# Acetoacetate Decarboxylase and a Nanobody: A Study in Side-Chain Replacement

The target is acetoacetate decarboxylase from Pseudomonadota, and the binder is a nanobody; each chain is numbered sequentially from its first residue.

Target sequence: MMVDKRLEPEELPYPLPPWRHRFRTLSVYCEVDEAALARRVPAPLSLCSNIVQVTVMHFESTVPDRPYFDSAVIARVRYGERTGGNWVHAFTSTDQVLSGTRELWGYNMKLAQIGLHVDQDRIWGHTARLGQTLIEIDMATGGPAVPVPDMFPRLFVKALPETERPEAVDRQVVMMVADTEVTQTLWGEGLLRLASGGADPLGELQPGRVLGASYVAGNQVLNWGRIVTEAVQ

Starting binder sequence: EVQLLESGGGLVQPGGSLRLSCAASGRSISDYNMAWFRQAPGKERELVSEIMSNGYIIYADSVKGRFTISRDNSKNTLYLQMNSLKPEDTAVYYCNALLNTPYSVENYWGQGTLVTVSS

This is the structural model for those sequences.
């Protein structure tokens, strides 16, 4: 008897795509140590610059049907003729999103406590994991737009482990397919701290000059992704 | 489809200057990331500078402070101002236009223009 490869939604701890959100995202763009950043980029991707987007995001979601937060350090990367953004450090606030993003699209997600706060002309966010603060970002609103590197589309390396050995079941470069409608953009002055804790060595990035900060709100649909690698073998 | 045509190359003495142009036709370049690459004989093609559609600029370390990239979307043209030229800048310079979407990659190259820096 052949095993049916089709997945029923009830077999998974997360809903299948598309995922549907209202989102709000605080980002600070800064220079970091290039060698440290390059070591974090998963093969076969390569680093394009030493500028990162450090971001804390909130999603009010109808699929999955509960709100959640993400945060990340995002690097500009190249794969062949393609460029995009890779979440070289990635965090989420829920188990459903943790498993779903890793298994569907290849995010290198970890579970963390994440918050995003708005108070008049100040917006700030934070990420902590296992009792250690890793990310703190802060924006004072009221600045002009500043050119920053393009971090889209998102590119991931999906490499789920084999059961019997330290190998990947399959290694695929995945491009995210998202439909995004931006409804608000604010720019401002940004502040940033990155710290190390346990297995999370974010302090090694040694952040330097801040280019700017932005707060973006809108609507998003995350679709099934696209495999853009040629299969190994 | 975008066609790219480089011009402005030539022979120049060390310490001299040249301005390269890349005229684009067929489609507006305003949404493209534009770049200059160069290839010396026997070497791999390397990035010289990139100017993204949002205005962000990257320079290779070897040319930083000496070269300036710019674009004029109204003339559909990319420029490279090269100052303080050195013999190691000798190469064929190529214009590149890249648009990378979830549904397609558009990647166009010009034919190149030769820059020779020698006494």
């Amino acid at each position: 008897m052949m095993v049916d490869k089709r997945l029923e939604p009830e077999e998974l701890p997360y809903p299948l795509p598309p995922w549907r959100h209202r989102f709000r995202t605080l980002s600070v763009y800064c220079e970091v140590d290039e060698a440290a950043l390059a070591r974090r980029v998963p093969a076969p991707l390569s680093l394009c610059s030493n500028i990162v987007q450090v971001t804390v995001m909130h999603f009010e979601s109808t699929v999955p049907d509960r709100p959640y937060f993400d945060s990340a350090v995002i690097a500009r990367v190249r794969y062949g003729e393609r460029t995009g953004g890779n979440w070289v450090h990635a965090f989420t606030s829920t188990d459903q999103v943790l498993s779903g993003t890793r298994e569907l699209w290849g995010y290198n997600m970890k579970l963390a406590q994440i918050g995003l706060h708005v108070d008049q002309d100040r917006i700030w966010g934070h990420t902590a994991r296992l009792g250690q603060t890793l990310i703190e970002i802060d924006m004072a609103t009221g600045g002009p737009a500043v050119p920053v590197p393009d971090m889209f589309p998102r590119l991931f390396v999906k490499a789920l482990p084999e059961t019997e050995r330290p190998e990947a079941v399959d290694r695929q470069v995945v491009m995210m397919v998202a439909d995004t409608e931006v409804t608000q953009t604010l720019w401002g002055e940004g502040l940033l701290r990155l710290a190390s804790g346990g297995a999370d060595p974010l302090g090694e990035l040694q952040p330097g000059r801040v280019l700017g900060a932005s707060y973006v709100a809108g609507n998003q649909v995350l679709n099934w992704g696209r495999i853009v690698t040629e299969a190994v073998q | 489809e975008v066609q790219l045509l480089e011009s402005g190359g030539g022979l120049v003495q060390p310490g001299g200057s040249l301005r390269l142009s890349c005229a684009a036709s067929g489609r507006s370049i305003s949404d493209y990331n534009m770049a200059w690459f160069r290839q010396a004989p026997g070497k791999e093609r390397e990035l010289v500078s990139e100017i993204m559609s949002n205005g962000y600029i990257i320079y290779a370390d070897s040319v930083k402070g000496r070269f300036t990239i710019s674009r004029d979307n109204s003339k559909n043209t990319l420029y490279l101002q090269m100052n303080s030229l050195k013999p190691e800048d000798t190469a064929v310079y190529y214009c590149n236009a890249l648009l990378n979407t979830p549904y397609s990659v558009e990647n166009y190259w010009g034919q190149g223009t030769l820059v020779t820096v020698s006494s």

Both the structures and the verdicts on binding below are computed, drawn from modelled complexes and the confidence placed in their interfaces, and none has been measured.

## N54Y

The first mutation is N to Y at position 54, in the binder's CDR2. It exchanges a small polar amide for a large aromatic ring. The starting binder has no reliably placed complex, so what N54 touches cannot be said.

The binder is changed by N54Y, and what follows for binding is a predicted impairment. The mutant is set aside and the starting design remains the running best. Y54 has no dependable placement either, so the contacts offer no explanation.

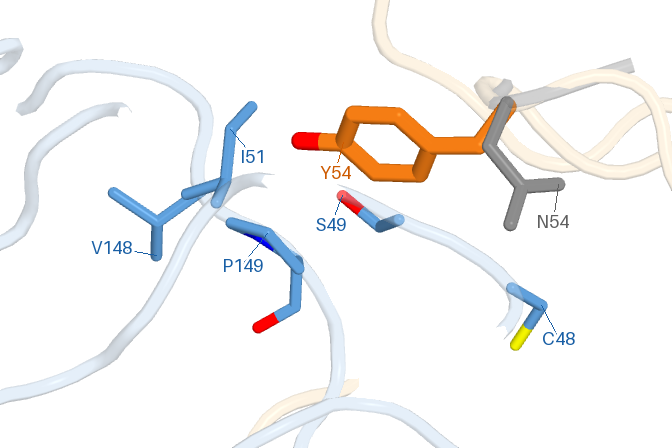
Close-up of N54Y, with the old side chain gray, the new one orange and the target's C48, S49, I51, V148 and P149 blue; the old binder is laid onto the new pose. Here and below, any dashes link polar atoms that lie close in one sampled model; the text goes by what most predictions agree on, which may be fewer bonds.

## G55L, Y56E and N107S

Three mutations come together: G to L at position 55 and Y to E at position 56, both in CDR2, and N to S at position 107 in CDR3. They add a greasy side chain, replace an aromatic ring with a negative charge, and shorten a polar group. The old residues' contacts are still unknown.

In this model, the trio appears to leave the binder worse at binding the target, and the starting design stays in place. No trustworthy interface emerges, so neither a cause nor a culprit among the three can be named.

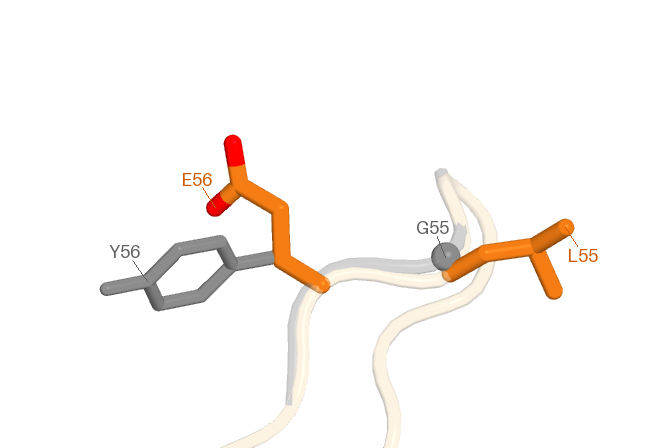
Close-up of G55L and Y56E, with the old binder laid onto the new pose and no target residue near enough to be drawn.

## L98K, T101K and Y103W

This mutant changes CDR3 alone: L to K at position 98, T to K at position 101, and Y to W at position 103. Two positive charges arrive, and one aromatic ring gives way to a larger one. The old residues again have no readable contacts.

Judged against the running best, the triple mutant's predicted hold on the target is far firmer, and it becomes the new running best. A confident pose now appears. W103 packs against the target's T180 and shares a backbone-to-backbone hydrogen bond with A178. K98 lies at the edge of contact with E81 and T83, while K101 has no lasting contact. Positive charge near the acidic E81 and a broader aromatic surface may both help, but the mutations were not separated.

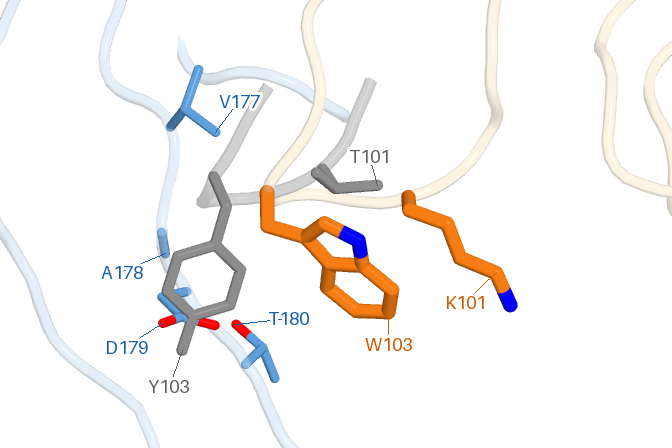
Close-up of T101K and Y103W beside the target's V177, A178, D179 and T180, with the old binder laid onto the new pose.

## Y56H

Y to H at position 56 replaces a phenol with a smaller, more polar ring. In the running best, Y56 packs in CDR2 against the target's P147, V148 and P149.

Y56H in CDR2 of the binder is predicted to weaken binding to the target, so Y56 is kept. H56 holds the same packing and even gains a hydrogen bond to the backbone of P147. The contact list therefore does not account for the loss; a poorer match between a more polar ring and this largely nonpolar patch is one possibility.

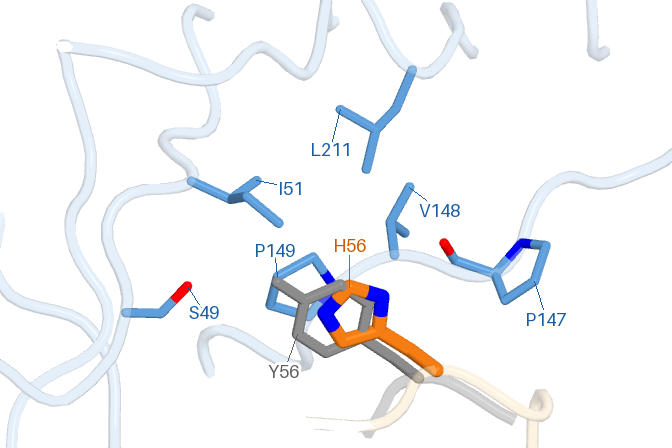
Close-up of Y56H with the target's S49, I51, P147, V148, P149 and L211.

## N54T, Y56F and I58M

Three CDR2 residues change: N to T at position 54, Y to F at position 56, and I to M at position 58. N54 packs on the target's P147 and hydrogen-bonds to the backbone of V148; Y56 covers P147, V148 and P149; I58 only grazes C48 and R76.

This set of mutations, applied to the binder, yields a looser predicted binder of the target, and the running best is unchanged. T54 keeps the hydrogen bond but loses P147. F56 retains its packing and adds I51 and L211, and M58 settles against C48. With contacts gained as well as lost, the interface does not explain the result, and no single mutation can be blamed.

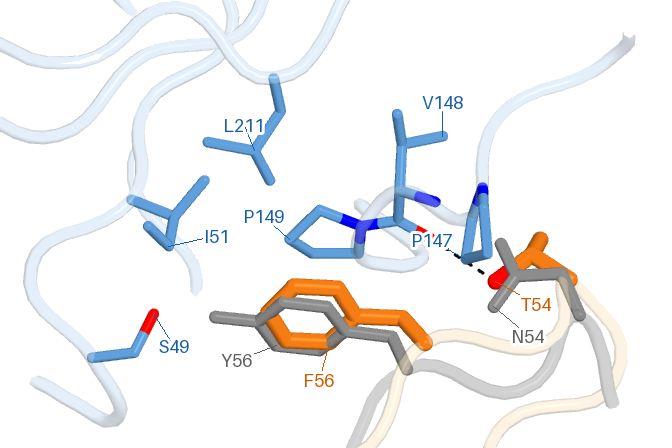
Close-up of N54T and Y56F with the target's S49, I51, P147, V148, P149 and L211.

## N107D

N to D at position 107, in CDR3, turns a neutral amide into a negatively charged carboxylate of similar size. N107 has no lasting contact with the target.

The binder is changed by N107D, and what follows is a predicted enhancement of binding, plain rather than large. The mutant becomes the running best. D107 makes no lasting contact either, so the benefit is not explained by direct recognition. An indirect effect within the binder is possible but not shown.

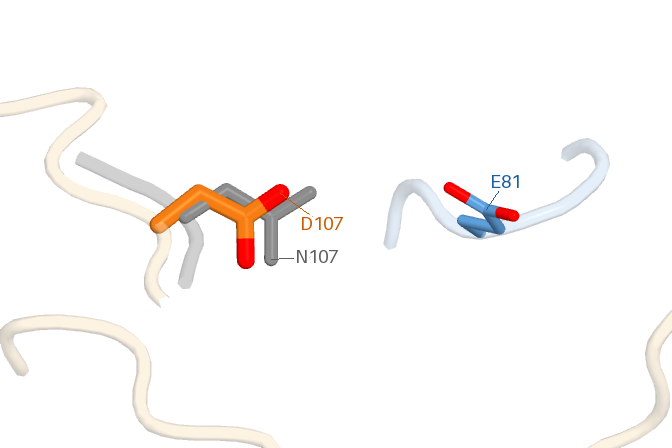
Close-up of N107D with the target's E81.

## Y56L, I58F and K101P

Here Y becomes L at position 56, I becomes F at position 58, and K becomes P at position 101. Y56 now hydrogen-bonds to the target's S49 and packs on I51, P147, V148 and P149. I58 brushes C48, S49 and R76, and K101 in CDR3 only skims F152.

In this model, the three mutations appear to leave the binder far worse at binding the target, and the running best stands. The confident pose is lost altogether. Leucine has neither the ring nor the hydroxyl of Y56, which may contribute, but the other two changes are not isolated.

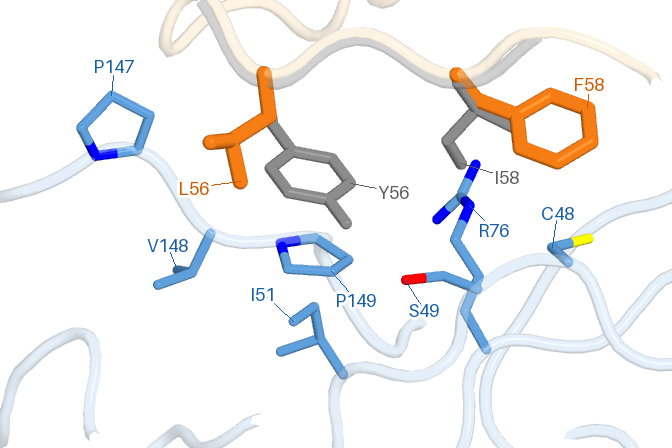
Close-up of Y56L and I58F, the variant laid onto the earlier design's pose, with the target's C48, S49, I51, R76, P147, V148 and P149.

## I58W

I to W at position 58 replaces a branched aliphatic side chain in CDR2 with a large aromatic one that can also hydrogen-bond. I58 makes only slight contact with the target's C48, S49 and R76.

Judged against the running best, the I58W mutant's predicted hold on the target is far firmer, and it is carried forward. W58 packs on C48 and S49 and hydrogen-bonds to the backbone of C48. Elsewhere, the binder's F37, M52 and N100 gain packing on E81, D150 and F152 respectively, while P102 and W103 give up contacts with F152 and T180. The larger surface and added hydrogen bond probably both matter.

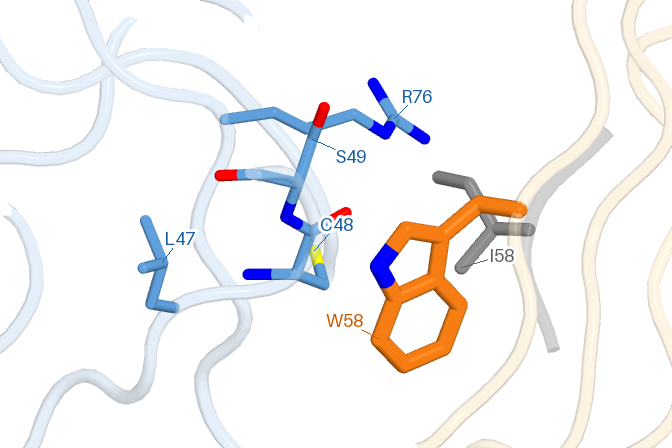
Close-up of I58W with the target's L47, C48, S49 and R76.

## E50R, M52Y and P102I

The mutations are E to R at position 50, M to Y at position 52, and P to I at position 102. In CDR2, E50 forms a salt bridge with the target's R76, and M52 packs on R76, P149 and D150. In CDR3, P102 packs on D179.

The combination E50R, M52Y and P102I in the binder is predicted to weaken binding severely, and the running best is retained. No dependable pose survives. E50R would set positive charge against the target's R76, a likely penalty, though the mutant does not isolate it.

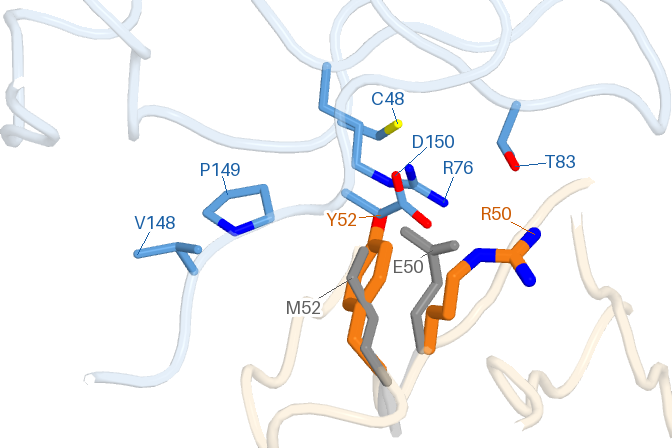
Close-up of E50R and M52Y, the variant laid onto the earlier design's pose, with the target's C48, R76, T83, V148, P149 and D150.

## W58T

W to T at position 58 exchanges the large indole for a small polar side chain. W58 packs on the target's C48 and S49 and hydrogen-bonds to the backbone of C48.

W58T, applied to this binder, yields a far looser predicted binder of the target, so W58 remains. T58 has no lasting contact, and the binder's F37 and R45 also lose their packing on E81. Threonine is probably too small to replace the tryptophan's surface.

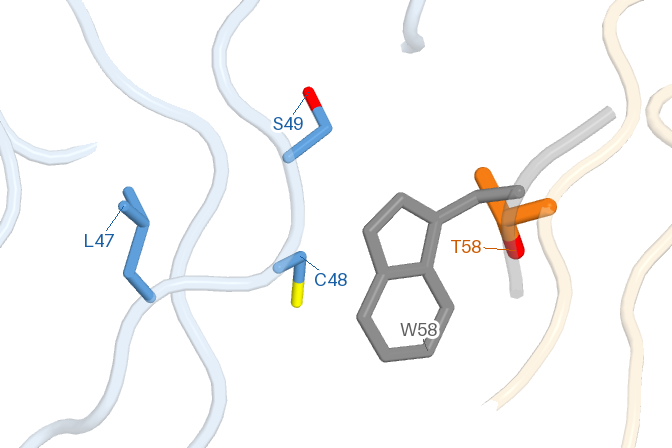
Close-up of W58T with the target's L47, C48 and S49.

## W58F

W to F at position 58 keeps an aromatic ring but removes the indole's hydrogen-bonding group. The starting contacts are again W58's packing on C48 and S49 and its bond to the backbone of C48.

The binder is changed by W58F, and what follows is a large predicted impairment of binding; W58 is kept. F58 still packs on both target residues but lacks the hydrogen bond. In CDR3, P102 loses D179, and W103 loses V221 and N223. Aromatic packing alone seems insufficient here.

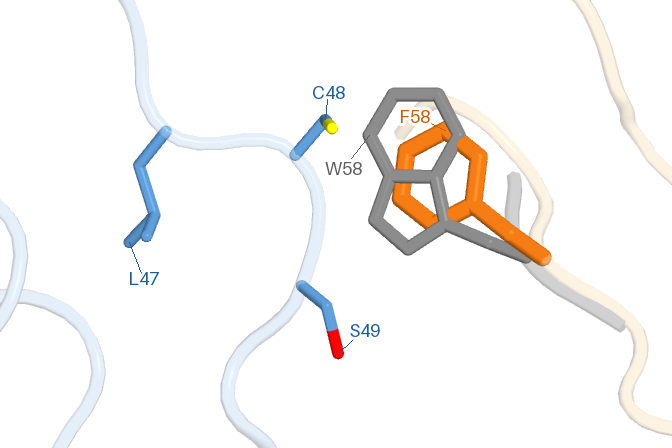
Close-up of W58F with the target's L47, C48 and S49.

## Y56V, W58Y and W103Y

Y to V at position 56, W to Y at position 58, and W to Y at position 103 reduce three aromatic contacts at once. Y56 and W58 hold their established CDR2 contacts. W103 packs on the target's D179, V221 and N223, and its backbone hydrogen-bonds to R226.

In this model, the triple mutant appears far worse at binding the target, and the running best persists. Its pose is no longer reliable. Loss of aromatic surface is a reasonable suspicion, but the share of each position is unknown.

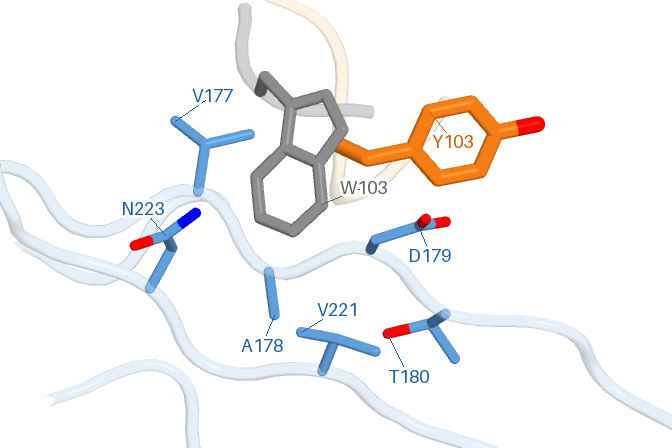
Close-up of W103Y, the variant laid onto the earlier design's pose, with the target's V177, A178, D179, T180, V221 and N223.

## N33Y, K98T and P102T

N to Y at position 33 lies in CDR1; K to T at position 98 and P to T at position 102 lie in CDR3. N33 hydrogen-bonds to the target's D150, K98 to the backbone of E81, and P102 packs on D179.

Judged against the running best, this mutant's predicted hold on the target is far looser, and it is not adopted. No confident interface remains. K98T removes a positive charge beside the acidic E81, which may hurt, but the three effects cannot be separated.

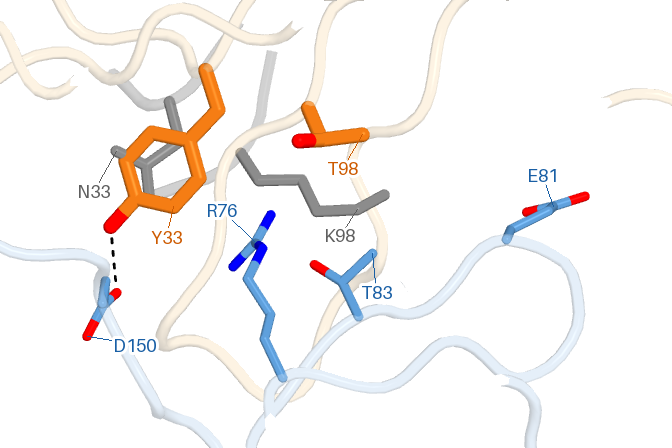
Close-up of N33Y and K98T with the target's R76, E81, T83 and D150.

## M52A, N100W and S104I

M to A at position 52 trims a CDR2 side chain, while N to W at position 100 and S to I at position 104 enlarge two in CDR3. M52 packs on the target's R76, P149 and D150. N100 hydrogen-bonds to D150 and to the backbone of F152, and packs on F152. S104 touches V177 and R226 lightly.

M52A, N100W and S104I together are predicted to weaken binding to the target greatly, leaving the running best unchanged. A52 and I104 have no lasting contact. W100 keeps F152 and gains P153 and M175, but loses D150; V105 also leaves P153. The extra packing evidently does not offset the combined losses.

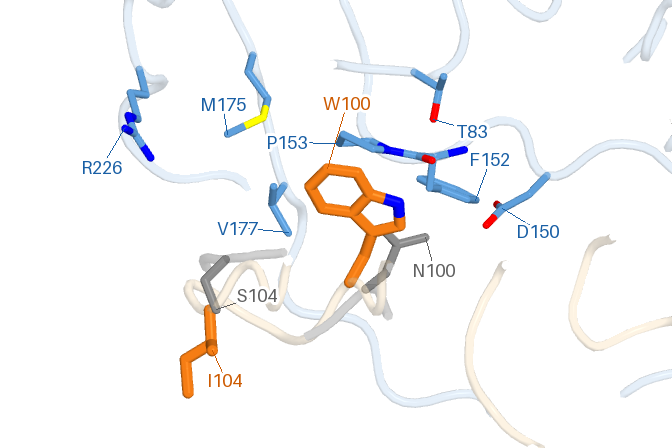
Close-up of N100W and S104I with the target's T83, D150, F152, P153, M175, V177 and R226.

## Y56W

Y to W at position 56 enlarges the aromatic side chain. Y56 hydrogen-bonds to the target's S49 and packs on I51, P147, V148 and P149.

Y56W, applied to this binder, yields a far looser predicted binder of the target, and Y56 stays. W56 keeps all the packing and adds L211, but loses the hydrogen bond to S49. The binder's F37 also leaves E81, and W103 leaves V221 and N223. Tryptophan's greater bulk may disturb the wider fit.

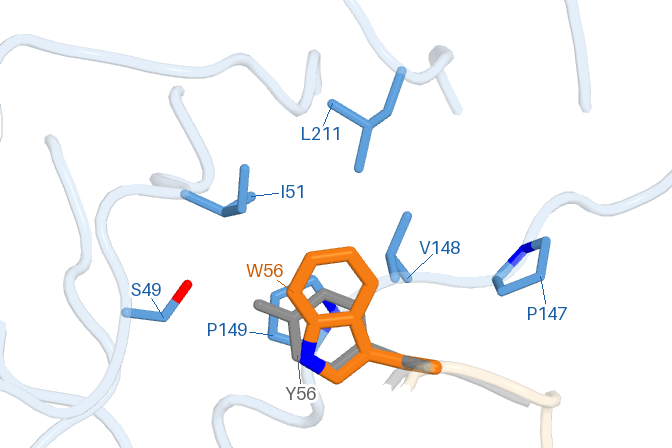
Close-up of Y56W with the target's S49, I51, P147, V148, P149 and L211.

## N33Y, Y56L and W103R

N to Y at position 33, Y to L at position 56, and W to R at position 103 alter all three CDRs. The old residues provide N33's hydrogen bond to D150, Y56's bond to S49 and its surrounding packing, and W103's packing on D179, V221 and N223 with a backbone bond to R226.

The binder is changed by these three mutations, and what follows is a large predicted impairment of binding. The mutant is not carried forward, and its pose is unreliable. W103R replaces aromatic surface with positive charge near the target's R226, a plausible but unisolated cause.

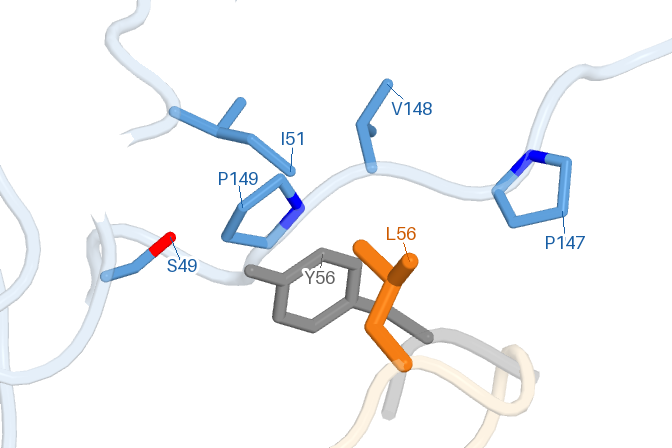
Close-up of Y56L with the target's S49, I51, P147, V148 and P149.

## The Final Design

The overall best is the mutant that introduced I58W, carrying W58, K98, K101, W103 and D107 relative to the start. It is predicted to bind far better than the starting design.

Final binder sequence: EVQLLESGGGLVQPGGSLRLSCAASGRSISDYNMAWFRQAPGKERELVSEIMSNGYIWYADSVKGRFTISRDNSKNTLYLQMNSLKPEDTAVYYCNAKLNKPWSVEDYWGQGTLVTVSS

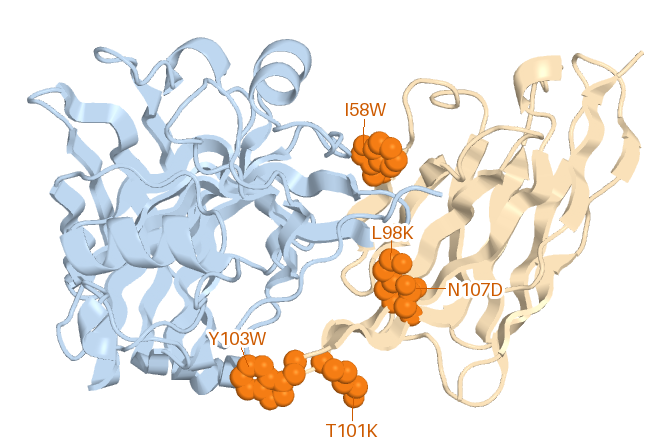
The whole final complex, with the target pale blue, the binder pale orange, and the side chains that differ from the start shown as orange spheres.

## What This Target Wants from a Binder

The predictions favor tryptophan at position 58, where packing on C48 and S49 is joined by a hydrogen bond to the C48 backbone. Isoleucine, threonine and phenylalanine each fare far worse in direct comparison. At position 56 they favor tyrosine, which combines packing on I51, P147, V148 and P149 with a hydrogen bond to S49. Histidine and tryptophan are each worse alone, so an aromatic ring by itself is not enough.

Charge should be matched to the target. E50 suits R76, while K98 and R45 suit E81; reversing the charge at 50 or removing it at 98 occurs only in losing combinations, so these lessons are less certain. Small polar residues at 33 and 100 serve D150, and N54 reaches the V148 backbone; tyrosine at 54 is disfavored on its own. In CDR3, W103 offers broad packing on D179, V221 and N223, though its value is never isolated. Aspartate at 107 is favored over asparagine without a visible contact to explain it.

The predictions advise against shrinking the aromatic residues at 56 and 58, or trading a polar contact for bulk alone. The binder's D61 also sits near the target's E34, a like-charge pairing that was never varied and remains an open question.